Recognition of major sperm protein by a helical minibinder

The target is major sperm protein from Strongyloidoidea, whose filaments drive the crawling of nematode sperm. The site spans several strands and their neighbouring loops and helices, offering basic side chains, aromatic patches and exposed backbone. All structures and binding effects described here are computed, and none is measured.

Target sequence: MTNGLSNDNIINRNNEKPVTDGAFPPHVMENNFMLSIEPNLTEKIYFKGSMDKKITTVLTITNKDDYRQAFKVKCSKNETFKIRPSYGALQHAEKAKISITYIPTENFEQEVSRHHFGIFHIPCSEGAHSLAIWETHYGPAQGSLRLKIEFQEEDIE

Starting binder, 64 residues: MSEKDEKTLDEIIEFYMEPPGGGSSAIMLAIIKLKFQGKISDALYDEVFKNLEADLKKTKEEEQ

Predicted starting complex, target first:
């Protein structure tokens, strides 16, 4: 992270890196995740019910960043999880409801730990098509969140 | 699937889920090359191809 110091003139890139890294610093990712998610998920997305049945869960995402953000929600198993919408754009404080439906598929129970969801966002100028922005974007997203998949039996409280 | 296929699948998943945008077509080309080289089984190829194809179809439909 640079603030226009004298480092910017000559050796800024090296002086701002960790001084002691192995071959490469682990996870040199400037992740700045600026979406809030309801329910508050940090590591897992939960599907409540039997894996033998269709289960729908809803995430509400809100853009906390001042700048308009294009978002994308991905899953590594597209047959089993249907995401609606899987992309869009949000002004500051705008919300979107993301419906994610689990559809039982052959042999998925044995592979669930292999798969996950990713939620990504990047700045997006007004009027820009969010999907096209993603298709032409190179480099890391401004923010990303990786969510493991967990199935829970219905609880009685 | 074999243990080698399992490791290859995990690598493909990681690459597909990487944050940068784009890339589904490039991954599809990569798995075709791996199949030609005999490095992945037909079963693994079919599973990955089906998954990527579904993703690409969804993308095209949403561009309308």
């Amino acid at each position: 992270m640079t603030n226009g110091l004298s480092n910017d003139n000559i050796i800024n890139r090296n002086n701002e890196k960790p001084v002691t890294d192995g071959a490469f610093p682990p996870h040199v990712m400037e992740n700045n995740f600026m979406l809030s998610i309801e329910p508050n998920l940090t590591e897992k997305i939960y599907f409540k019910g039997s894996m033998d049945k269709k289960i729908t869960t809803v995430l509400t995402i809100t853009n906390k960043d001042d700048y308009r953000q294009a978002f994308k929600v991905k899953c590594s198993k597209n047959e089993t999880f249907k995401i609606r919408p899987s992309y869009g754009a949000l002004q500051h404080a705008e919300k979107a409801k993301i419906s994610i439906t689990y559809i039982p598929t052959e042999n998925f129970e044995q592979e669930v730990s292999r798969h996950h969801f990713g939620i990504f966002h990047i700045p997006c100028s007004e009027g820009a098509h969010s999907l096209a922005i993603w298709e032409t974007h190179y480099g890391p997203a401004q923010g990303s969140l990786r969510l493991k998949i967990e199935f829970q039996e219905e609880d009685i409280e | 699937m074999s243990e080698k296929d399992e490791k290859t699948l995990d690598e493909i998943i990681e690459f597909y889920m990487e944050p940068p945008g784009g890339g589904s077509s490039a991954i599809m080309l990569a798995i075709i090359k791996l199949k030609f080289q005999g490095k992945i089984s037909d079963a693994l190829y079919d599973e990955v191809f089906k998954n990527l194809e579904a993703d690409l179809k969804k993308t095209k439909e949403e561009e309308q």

Initially, the binder's first helix sets acidic residues against target R114 and R146, and lays I13, Y16 and M17 across target K74 to S76 and R114 to F117. Its third helix meets target K77 to E79, S86, Y87 and L131. Each candidate is compared with the parent sequence, the best design up to that point.

1. There is reason to expect that P19N makes binding to the target stronger. Proline in this binder loop only grazes target F120 and A141, whereas N19 hydrogen-bonds through its backbone to target K74. Binder G22 also gains a backbone hydrogen bond with target H137, although binder K50 stops packing against target E79. Removing the proline ring probably frees the loop to fit the surface. P19N is carried forward.

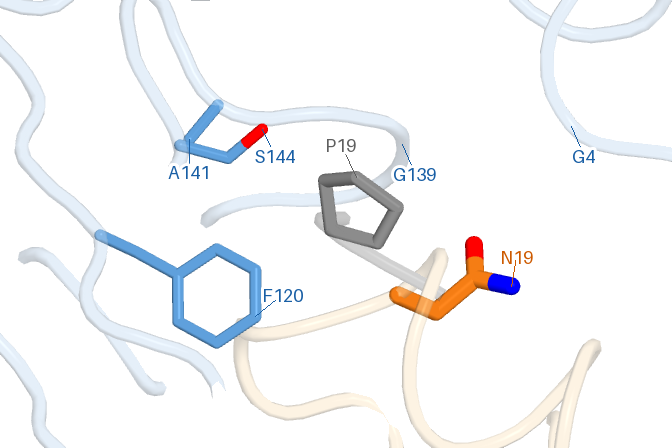
P19N near target F120 and A141, with the old side chain gray, the new one orange and target residues blue. Here and below, any dashes link polar atoms that lie close in one sampled model; the text goes by what most predictions agree on, which may be fewer bonds.

2. In the M17H variant, predicted recognition of the target is far poorer than in the parent sequence. Methionine, on the first helix, rests against target K74, C75, S76, H116 and F117. The variant cannot be placed reliably, so its contacts are unknown, but a rigid, polar ring plausibly suits this patch less well than a flexible, nonpolar chain. M17 stays.

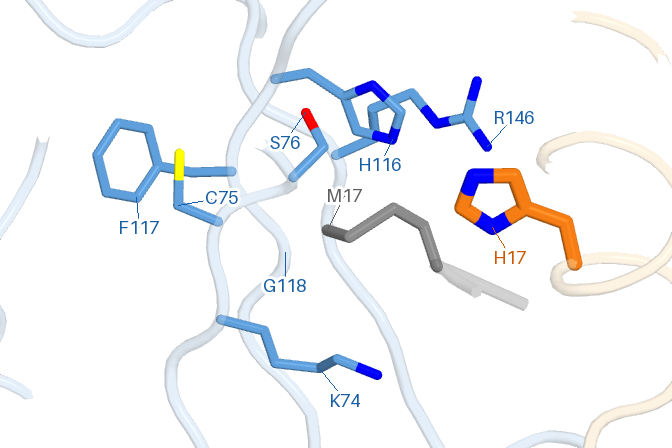
M17H overlaid on the parent's pose, among target K74, C75, S76, H116 and F117.

3. The L9A replacement is computed to be about neutral for affinity. Alanine packs against target R114 from the first helix, as leucine does, although binder E6 loses its salt bridge to that arginine. The larger side chain appears dispensable, but without a gain the parent keeps L9.

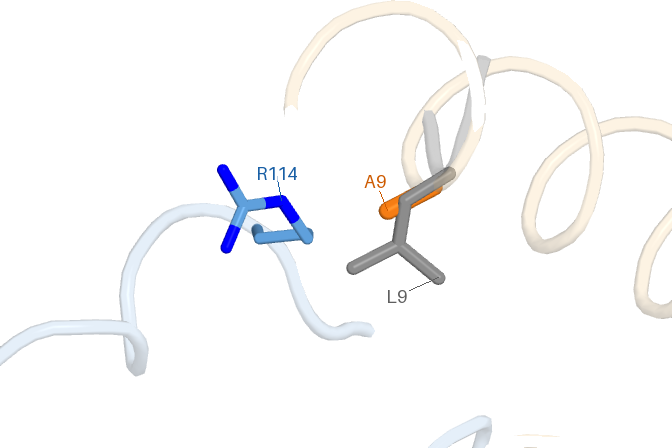
L9A beside target R114.

4. In the model, K58Q renders the binder stickier toward the target. Lysine, on the third helix, packs against target N78 and hydrogen-bonds to it and to the backbone of target F81. Glutamine bonds instead to the backbone of target I83, while binder M17 loses contact with target C75. A neutral amide, able to donate and accept hydrogen bonds, may better match this strand. K58Q joins the parent sequence.

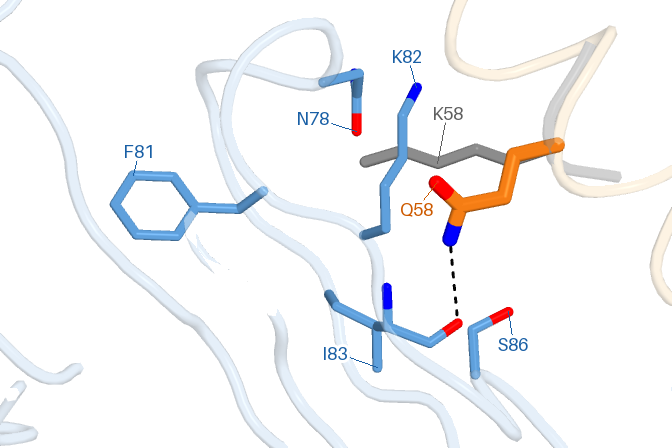
K58Q with target N78, F81 and I83.

5. D10P can be expected to make binding neither stronger nor weaker. Aspartate forms a salt bridge with target R114, whereas proline finds no lasting partner. Binder M17 regains target C75, and binder P20 loses target A141. Proline usually strains a helix, and the contacts do not explain why the first helix tolerates it. D10 is retained.

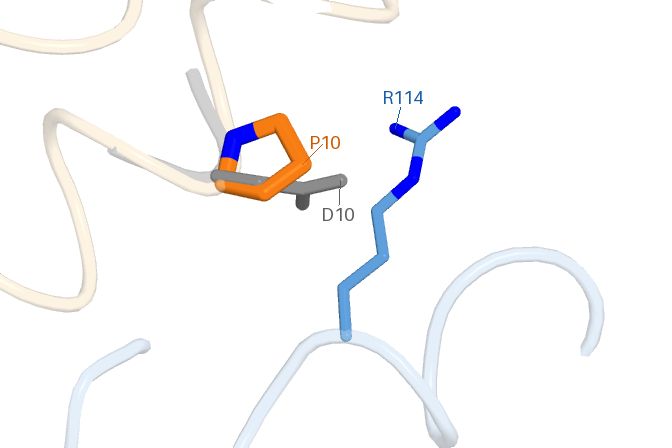
D10P beside target R114.

6. In the Q58R variant, modelled recognition is poorer than in the parent sequence. Arginine exchanges the hydrogen bond to the backbone of target I83 for one to target N78, and binder M17 again touches target C75. Both lysine and arginine thus engage N78 and trail glutamine, suggesting that I83 is the more valuable partner. Q58 stays.

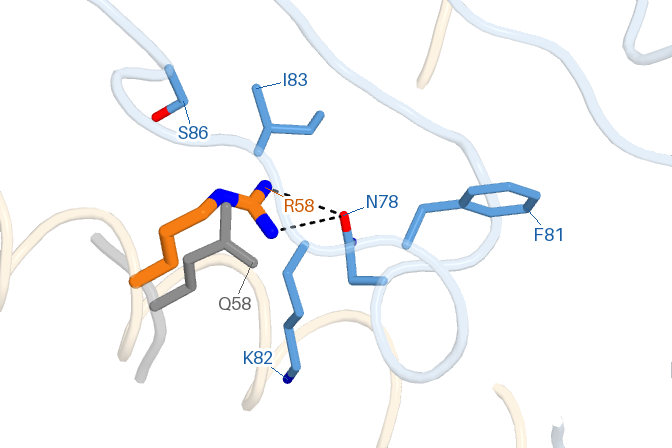
Q58R with target N78, F81 and I83.

7. The E14D replacement is predicted to leave affinity essentially unchanged. Either acid forms a salt bridge from the first helix to target R146, so this pairing seems to tolerate a side chain shorter by one methylene. The parent keeps E14.

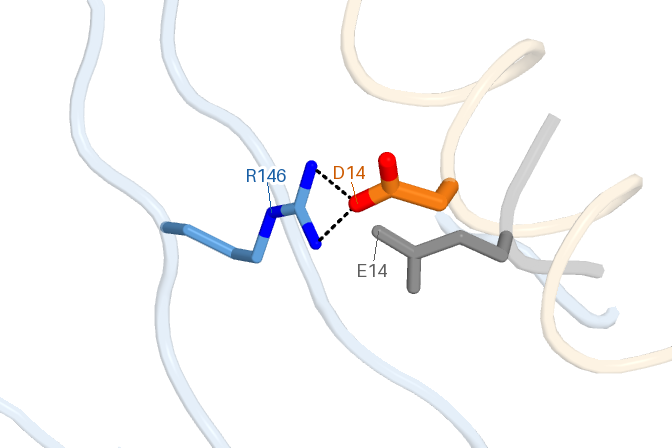
E14D beside target R146.

8. As modelled, D10R renders the binder no more or less sticky. The salt bridge to target R114 gives way to two neighbouring positive charges, while binder M17 gains target C75 and binder P20 loses target A141. Since both removing and reversing the charge are tolerated, this bridge probably contributes little, perhaps because water screens it. The replacement is not adopted.

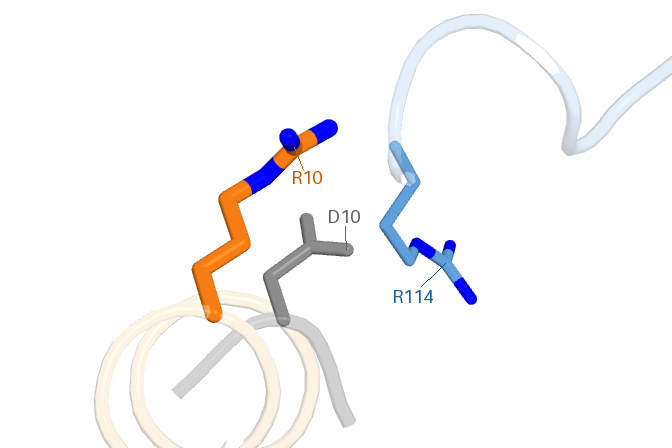
D10R beside target R114.

9. There is reason to expect that I13Y leaves binding about as strong as before. Isoleucine, on the first helix, lies against target S76 and R114, and tyrosine against target R114 and H115. One packing partner apparently compensates for the other, and the parent keeps I13.

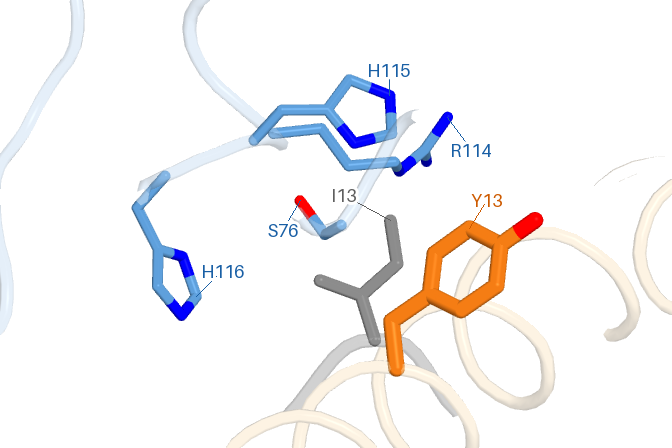
I13Y among target S76, R114 and H115.

10. In the Q58Y variant, recognition is predicted to fall below that of the parent sequence. Tyrosine gives up the hydrogen bond to the backbone of target I83 and merely brushes target N78 and F81. Binder I13 also loses target S76, although binder M17 recovers target C75. Because tyrosine is uncharged, the missing I83 bond accounts for the results at this position better than positive charge alone would. Q58 remains.

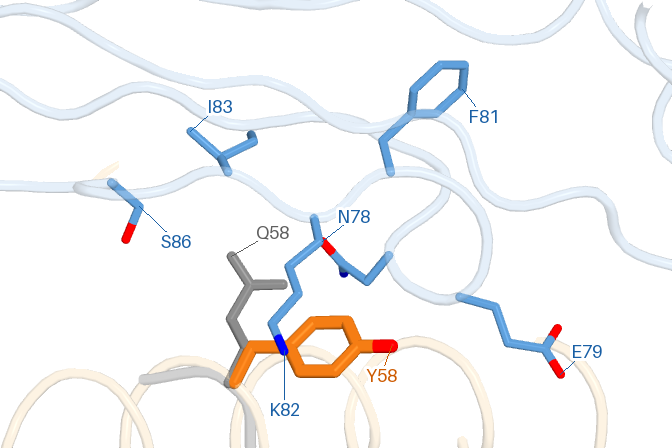
Q58Y with target N78, F81 and I83.

11. The E47D replacement is roughly neutral for computed affinity. Glutamate, on the third helix, pairs with target K77 but also lies near the like charge of target E111. The shorter aspartate keeps no stable contact, and binder E63 is no longer close to acidic target E135. Lost attraction and relieved repulsion may cancel. E47 is retained.

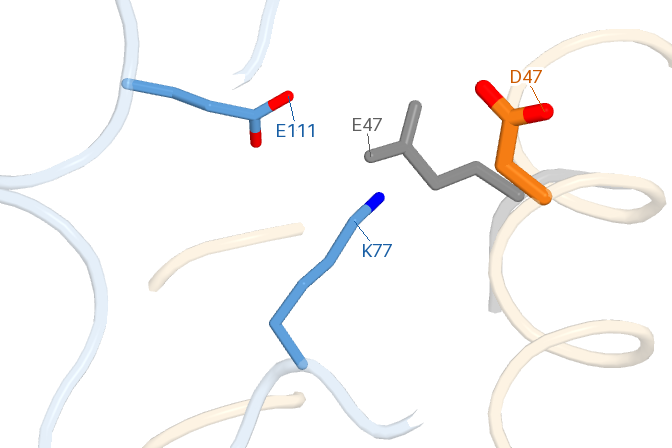
E47D with target K77 and E111.

12. In the model, P20V leaves the binder about as sticky as its parent. Valine preserves the loop's backbone hydrogen bond to target K72 and its packing against target F120 and W134. It loses target A141, and binder I13 loses target S76. Either compact, nonpolar residue seems to suit the aromatic patch, and P20 stays.

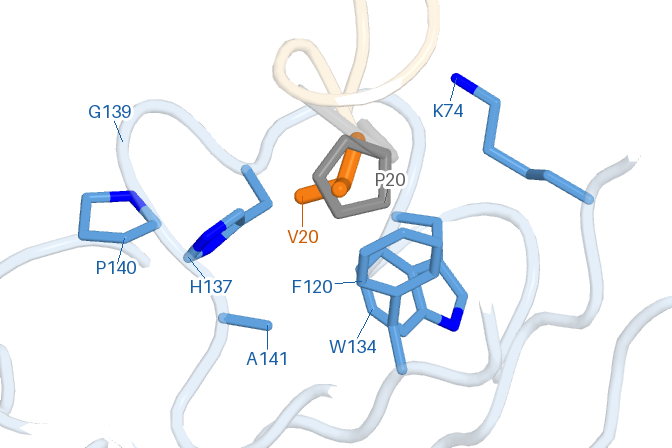
P20V against target F120, W134 and A141.

13. There is reason to expect that E18N and E62Q together make binding stronger. At the end of the first helix, N18 replaces a salt bridge to target R146 with a hydrogen bond. On the third helix, Q62 keeps glutamate's hydrogen bonds to target S86 and its packing against target P85 and Y87. It stops packing against S86 but adds a bond to the Y87 backbone. Binder N19 meanwhile loses its backbone bond to target K74. The added bond may help, since an amide can donate where a carboxylate only accepts, but neither replacement is tested alone. Both are carried forward.

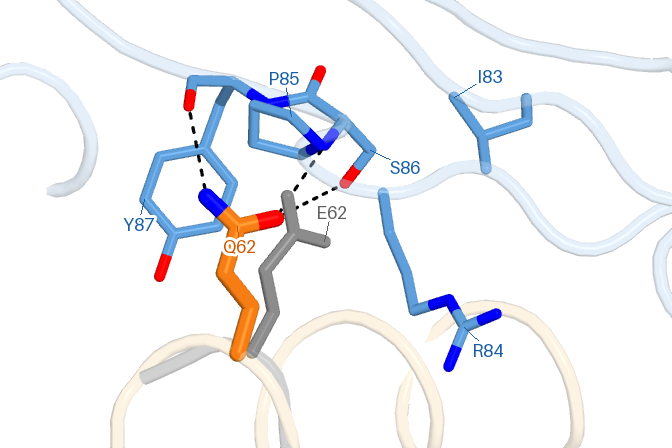
E62Q beside target P85, S86 and Y87.

14. In the N51E variant, predicted recognition is poorer than in the parent sequence. Asparagine, on the third helix, hydrogen-bonds to the backbone of target S76 and to both backbone and side chain of target N78, against which it also packs. Of these contacts, glutamate keeps only the bond to the N78 backbone, adding packing and a salt bridge with target K77. Binder K7 gains contact with target V19, and binder E11 with the backbone of target V19 and T20. These gains apparently cannot repay the loss of the amide's network. N51 stays.

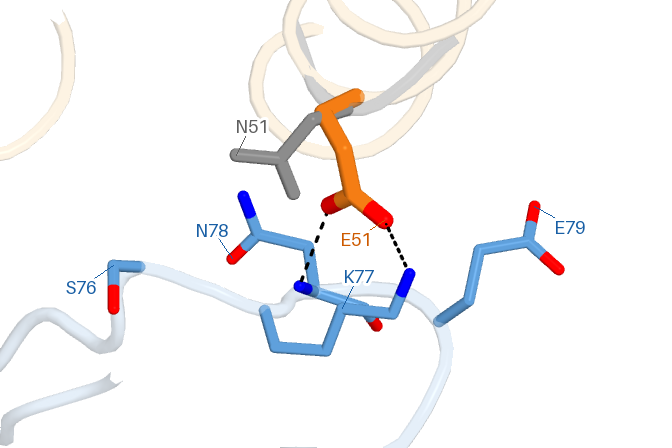
N51E beside target S76, K77 and N78.

15. The D55E replacement is predicted to have little effect on affinity. Both acids pack against target N78 from the third helix. The longer glutamate adds a salt bridge to target K74, and binder Q58 gains a hydrogen bond to the backbone of target F81. The contacts alone do not explain why no benefit follows. D55 is retained.

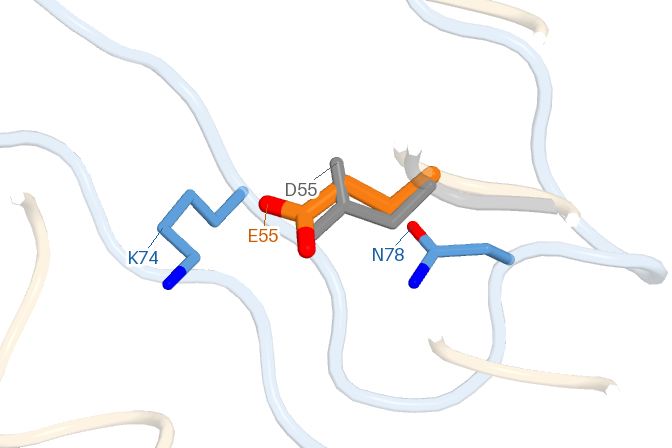
D55E with target K74 and N78.

16. As computed, K4F makes the binder neither more nor less sticky. Lysine, early in the first helix, rests against target V19, whereas phenylalanine finds no consistent partner. Binder G22 also loses a backbone hydrogen bond with target W134. Neither contact appears decisive, and K4 stays.

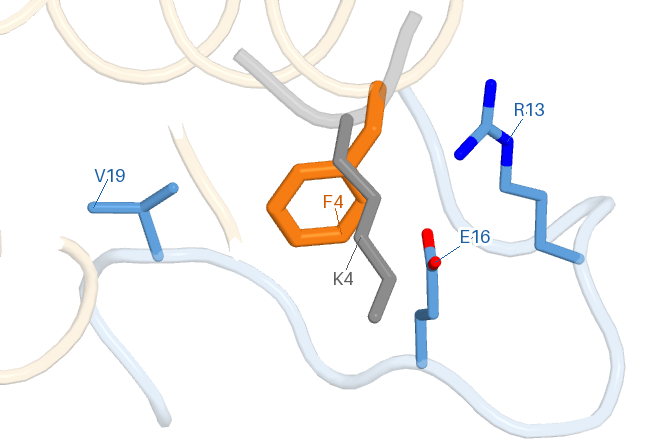
K4F near target R13, E16 and V19.

The best design carries E18N, P19N, K58Q and E62Q. It is predicted to bind far better than the starting design, and its interface is modelled with confidence.

Final binder: MSEKDEKTLDEIIEFYMNNPGGGSSAIMLAIIKLKFQGKISDALYDEVFKNLEADLKQTKEQEQ

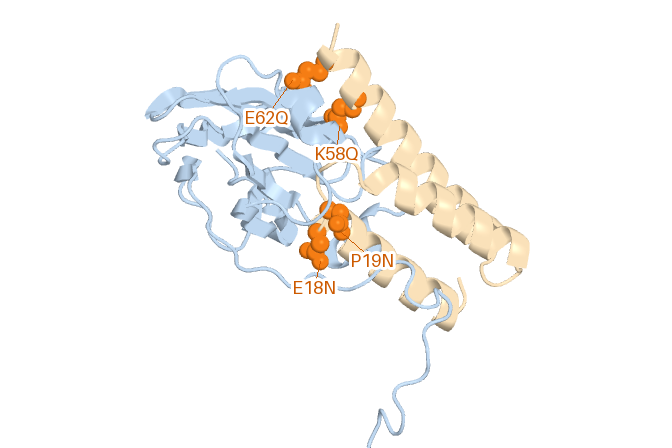
The final complex, with the target pale blue, the binder pale orange and the side chains that differ from the start as orange spheres.

For this target, the predictions favor neutral amides on the third helix that reach exposed backbone: binder N51 at target S76 and N78, and binder Q58 at target I83. Binder Q62, at target S86 and Y87, is favored jointly with binder N18. They also favor flexible, nonpolar methionine at binder position 17 and asparagine over proline at 19, while either proline or valine at 20 covers target F120 and W134. Binder I12, F15, I27 and A30 form a nonpolar cluster around target F24, although no candidate tests its importance.

The replacements to avoid, by these predictions, are histidine at binder position 17, glutamate at 51, and lysine, arginine or tyrosine at 58. Binder positions 4, 9, 10, 13, 14, 47 and 55 tolerate the changes tried. Overall, predicted binding appears to depend more on close packing and well-placed hydrogen bonds to the target's backbone than on additional salt bridges.